Designing a minibinder against nuclear receptor 2C2-associated protein

The target is nuclear receptor 2C2-associated protein from Agaricomycetes.

Target sequence, possibly one domain of the protein: MAMDRSVVSSSTRIRVSSTLDKSVSKKHLFDSSPETCWTSAQGLPQFIHLIFDDPVAPSSLSLTFQGGFVGIRCAIYTLSTHASQLQLLTHVFPEDVNRRQSFPLDVPSSGITQFKVVFEESSDFFGRITVYDMRLDTSLPEPVL

Starting binder sequence: MSERERLKAAFIALAERIERILDEGGDLEEADALIEVLVAALARLADRPIRAPEGMDRFHAKNYVRLVKLSIPRLQ

All structures and binding effects described here are computed predictions, not experimental findings.

1. The binder carrying R74E is predicted to match the starting design in binding the target. R74, in the binder's third helix, lies against target Q42 and forms a hydrogen bond with it. Glutamate reverses the charge and loses the bond, but still touches Q42. Neither the positive charge nor the hydrogen bond appears essential, and the starting design remains the best design so far.

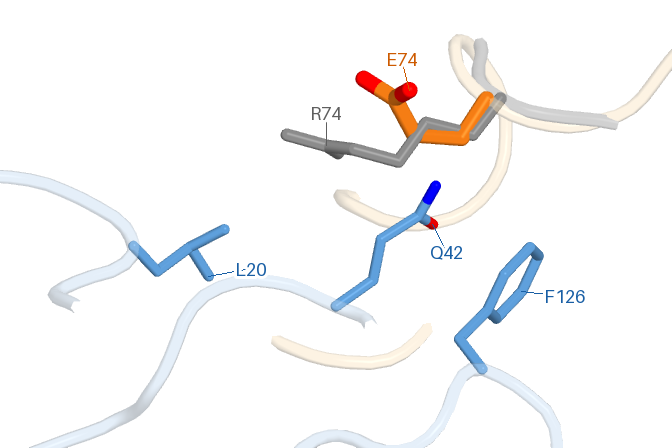
Close-up of R74E, with the old side chain in gray, the new one in orange, and target residues L20, Q42 and F126 in blue. The close-ups each come from a single predicted structure, whose polar contacts are dashed; some don't hold up in repeat predictions, and the text doesn't count them.

2. According to the prediction, the A43S variant binds the target about as well as the best design so far. Position 43 lies in the binder's second helix, where neither alanine nor serine makes a lasting contact with the target. The added hydroxyl seems to have no partner across the interface, and alanine stays.

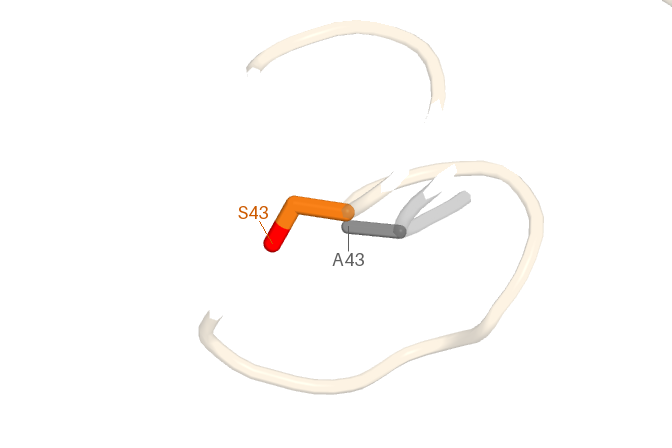
Close-up of A43S, with no target residue near enough to be drawn.

3. This round tries H60D, and modelled binding drops. H60, in the third helix, rests against target Q66, N98 and Y132 and has a backbone hydrogen bond with Q66. Aspartate stays against N98 and Y132 and forms hydrogen bonds with them, but loses Q66 altogether. The new bonds may not repay that loss, or the cost of drawing a charged carboxylate out of water. Histidine is retained.

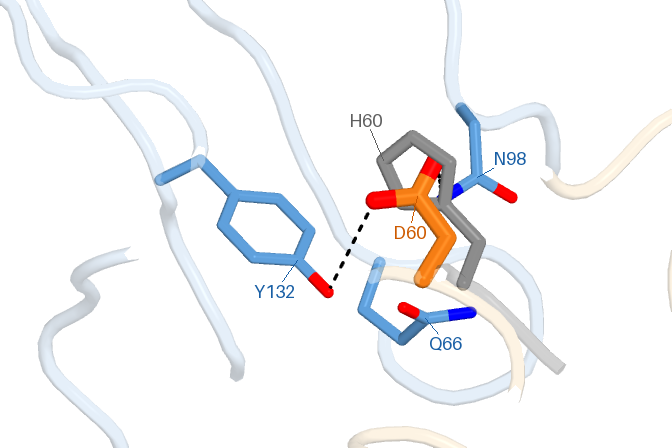
Close-up of H60D with target residues Q66, N98 and Y132.

4. The binder carrying P53S is predicted to underperform the best design so far. P53 sits in the loop before the third helix and lies against target G67. Serine keeps that contact and adds a hydrogen bond to target N98, while binder H60 loses its packing against target Q66. Proline restricts the backbone, so a plausible explanation is that serine loosens a loop that helps position nearby residues. Proline stays.

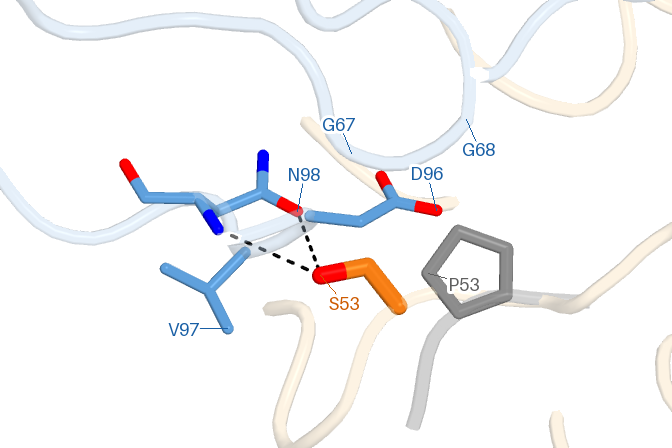
Close-up of P53S with target residues G67, G68, D96, V97 and N98.

5. According to the prediction, the Y64M variant binds far worse than the best design so far. Y64 projects from the third helix onto target G68 and F69. Methionine reaches only F69, and binder V68 also loses touch with that residue. A flat, rigid ring probably covers this surface of glycine backbone and phenylalanine better than a narrow, flexible chain can. Tyrosine is retained.

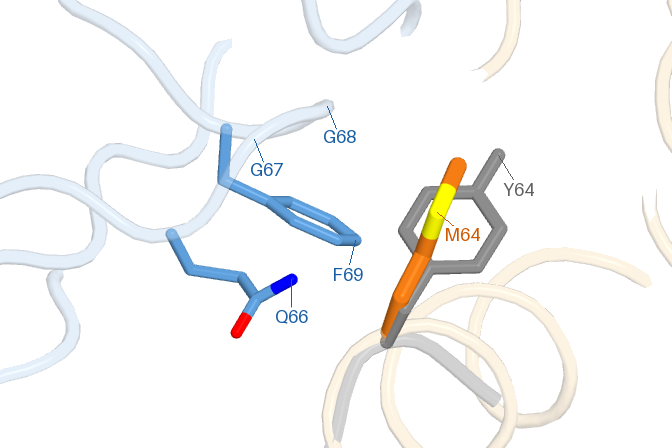
Close-up of Y64M with target residues Q66, G67, G68 and F69.

6. With S71G, modelled binding rises. S71, in the third helix, touches target F126 and forms a hydrogen bond with target R128. Glycine only grazes them, but binder L75 gains a contact with target F125. Although glycine usually destabilizes a helix, removing the side chain here may let the helix settle more favorably against the target's aromatic loop. S71G is carried forward.

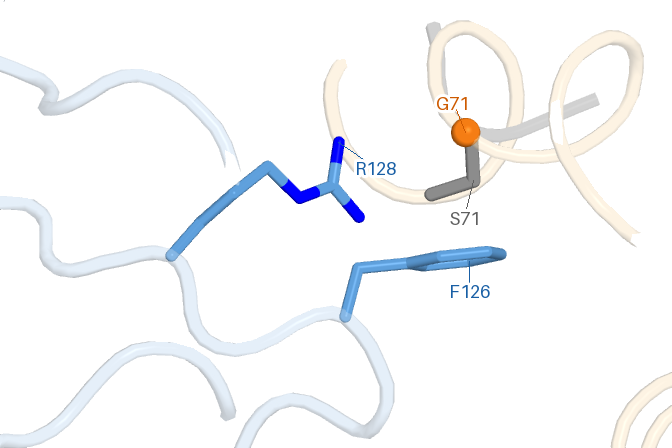
Close-up of S71G with target residues F126 and R128.

7. The binder carrying L70D is expected to bind about as well as the best design so far. In that design, L70 of the third helix only brushes target L20 and R128. Aspartate keeps a faint contact with R128 without forming a salt bridge. The position appears peripheral enough to accept either a hydrophobic or a charged side chain, and leucine stays.

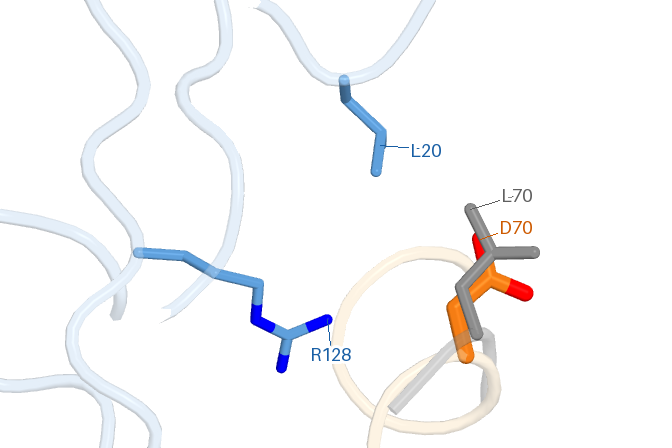
Close-up of L70D with target residues L20 and R128.

8. According to the prediction, the G71M variant binds far worse than the best design so far. Where glycine hardly meets the target, methionine presses against target L20, F69 and R128. Elsewhere, binder P49 gains target F125 and binder P53 gains target G68, but binder A46 and L75 lose F125, and binder Y64 loses G68. Such scattered changes suggest that the bulky side chain wedges the binder into a poorer position. Glycine is retained.

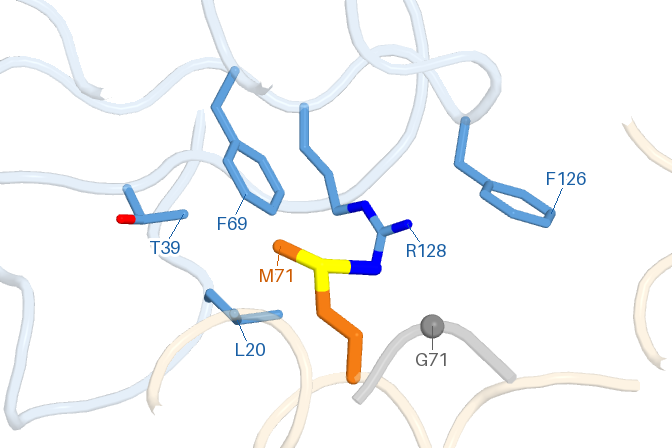
Close-up of G71M with target residues L20, T39, F69, F126 and R128.

9. This round tries R48Y, and computed binding improves. Position 48 lies in the loop after the binder's second helix, and both arginine and tyrosine rest against target F125. Binder R74 gains a contact with target F126, while binder V68 loses its contact with target F69. An aromatic ring is plausibly a better partner for F125 than a flexible, charged side chain. R48Y joins S71G in the best design so far.

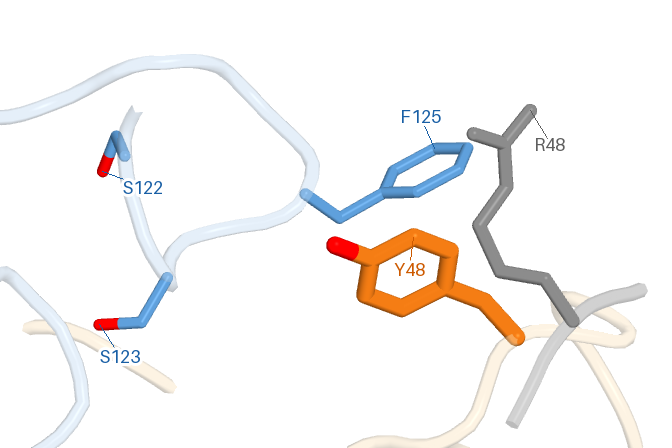
Close-up of R48Y with target residues S122, S123 and F125.

10. The binder carrying Y64D is predicted to fall far short of the best design so far. At this stage Y64 covers target G67, G68 and F69. The aspartate variant cannot be placed reliably on the target, so its contacts are unknown. Taken with Y64M, the result suggests that this patch needs a broad ring, which a short, charged side chain cannot supply. Tyrosine stays.

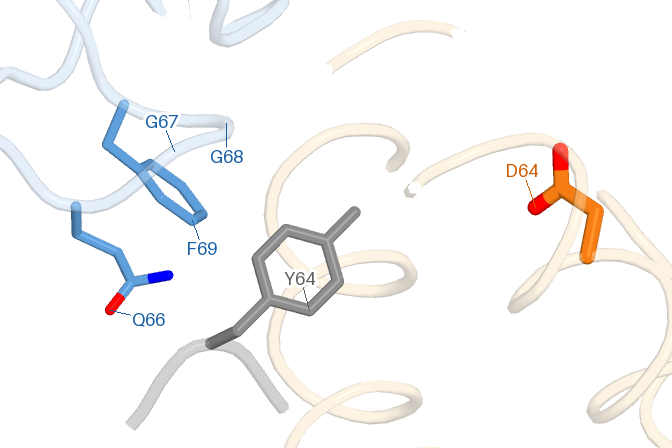
Close-up of Y64D, with the variant laid onto the earlier design's pose beside target residues Q66, G67, G68 and F69.

11. According to the prediction, the L67F variant binds much like the best design so far. L67, in the third helix, contacts target F69 and T130 and has a backbone hydrogen bond with target R128. Phenylalanine keeps these interactions and also reaches target V24, C37 and T39, while binder R66 gains a hydrogen bond to target S23. The site seems to have room for a larger nonpolar group, but the added contacts bring no clear benefit. Leucine is retained.

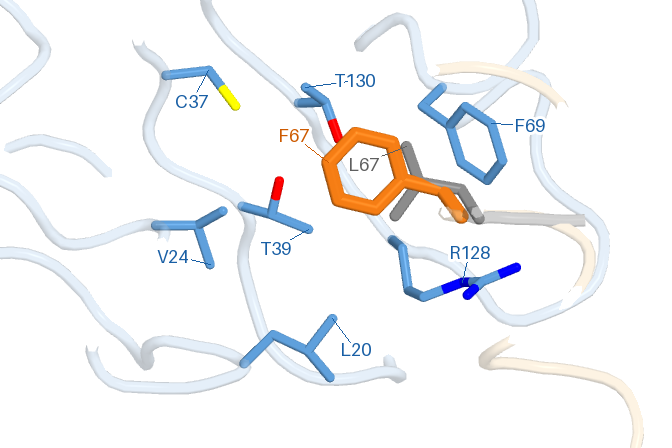
Close-up of L67F with target residues including V24, C37, T39, F69, R128 and T130.

12. With G71S, which restores the starting residue, modelled binding drops. Serine regains its contact with target F126 and its hydrogen bond to target R128, while binder L75 loses target F125. This mirrors round 6, now with Y48 present, and supports the inference that the fit allowed by glycine is worth more than serine's hydrogen bond. Glycine stays.

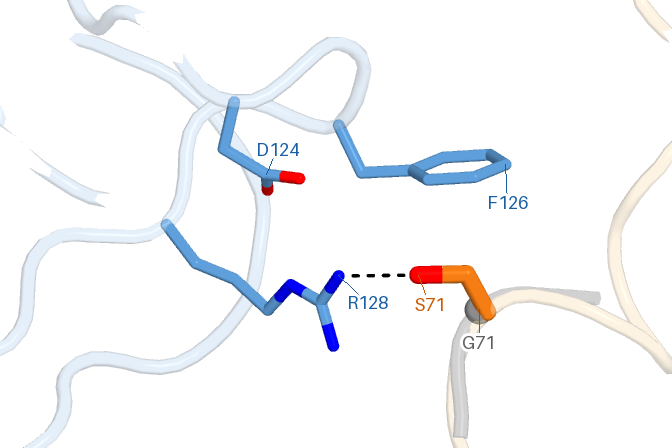
Close-up of G71S with target residues D124, F126 and R128.

13. The binder carrying P53Q is predicted to bind less well than the best design so far. Glutamine preserves the contact with target G67, extends to target G68 and forms a hydrogen bond with target D96. As with serine in round 4, a new polar interaction accompanies a poorer result. The contacts alone do not explain this, but both replacements remove proline's constraint on the loop, which may be what matters. Proline is retained.

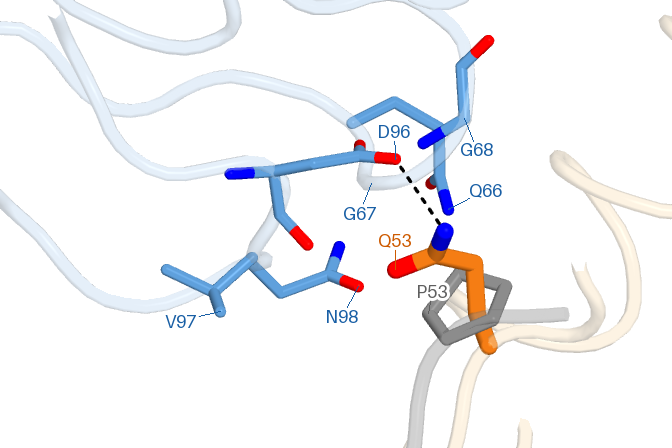
Close-up of P53Q with target residues including G67, G68 and D96.

14. According to the prediction, the L67Y variant binds far worse than the best design so far. Tyrosine keeps target F69 and the backbone hydrogen bond with target R128. It loses target T130, touches target L20 and T39, and forms a hydrogen bond with T39, while binder H60 regains target Q66. Since phenylalanine is tolerated in the same background, the hydroxyl is the likely cause. It may be costly to bury, or make the side chain too long to seat well. Leucine stays.

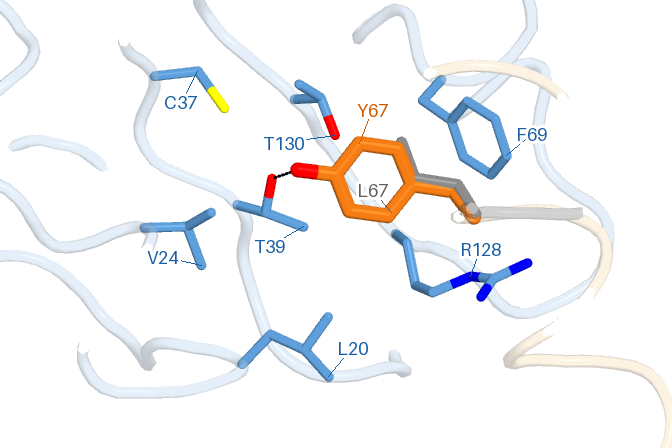
Close-up of L67Y with target residues including L20, T39, F69, R128 and T130.

15. This round tries H60Q, and modelled binding rises. Glutamine lies against target N98 and Y132, just as histidine does, and binder Y64 gains a contact with target Q66. The unchanged partners at position 60 explain little by themselves. A flexible, neutral amide may suit this polar patch and let Y64 settle, whereas the shorter, charged aspartate of round 3 fares worse than histidine. H60Q is carried forward.

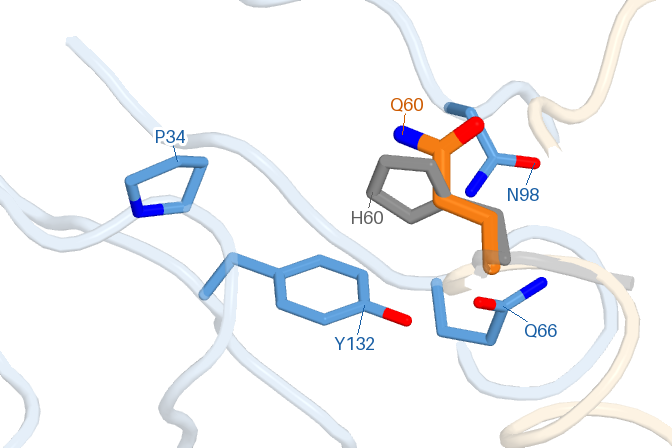
Close-up of H60Q with target residues P34, Q66, N98 and Y132.

16. The binder carrying F59S is predicted to match the best design so far in binding the target. F59, in the third helix, touches target E35 and Y132. Serine keeps only E35, while binder R66 gains a salt bridge with target D21. Either the ring contributes little or the salt bridge offsets its loss, and this round cannot separate those explanations. Phenylalanine is retained.

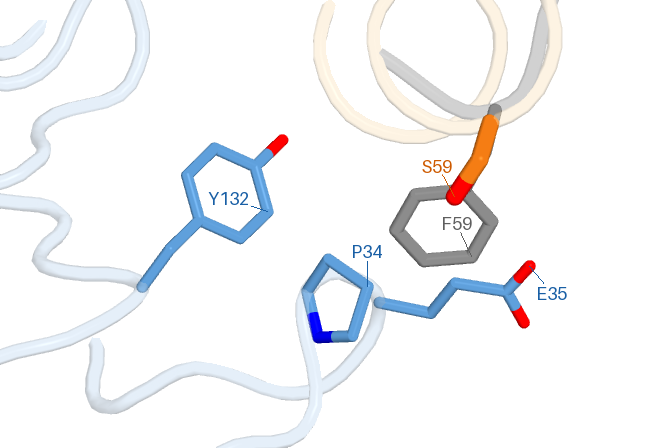
Close-up of F59S with target residues P34, E35 and Y132.

The best design overall comes from round 15 and carries R48Y, H60Q and S71G. It is predicted to bind far better than the starting design, and its interface is modelled with confidence.

Final binder sequence: MSERERLKAAFIALAERIERILDEGGDLEEADALIEVLVAALARLADYPIRAPEGMDRFQAKNYVRLVKLGIPRLQ

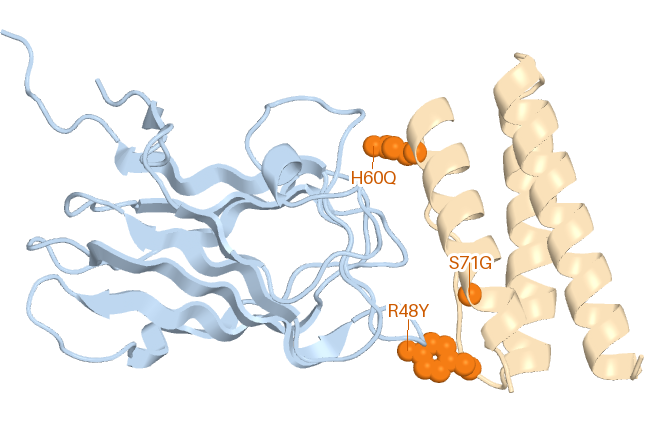
The whole final complex, with the target in pale blue, the binder in pale orange, and the side chains that differ from the start as orange spheres.

The predictions favor a binder whose third helix lies across the target loop from Q66 to F69. On that helix, position 64 does best with tyrosine, and both methionine and aspartate are strongly disfavored. Position 67 calls for a nonpolar side chain against target F69, either leucine or phenylalanine, without tyrosine's hydroxyl. Position 71 does best with glycine, and the penalty grows from serine to methionine. At position 60, neutral glutamine is preferred against target N98 and Y132, and aspartate is best avoided.

In the preceding binder loop, the predictions favor tyrosine at position 48 against target F125, and proline at position 53 against target G67. Binder L75 also rests on target F125 and F126, and binder N63 forms a hydrogen bond with target Y132, although neither position is tested by a replacement. Binder positions 43, 59, 70 and 74 tolerate the polar or charged residues tried there. Overall, the predictions favor aromatic and nonpolar surfaces that fit without crowding, and they give no reason to trade that fit for an added hydrogen bond at position 53, 60, 67 or 71.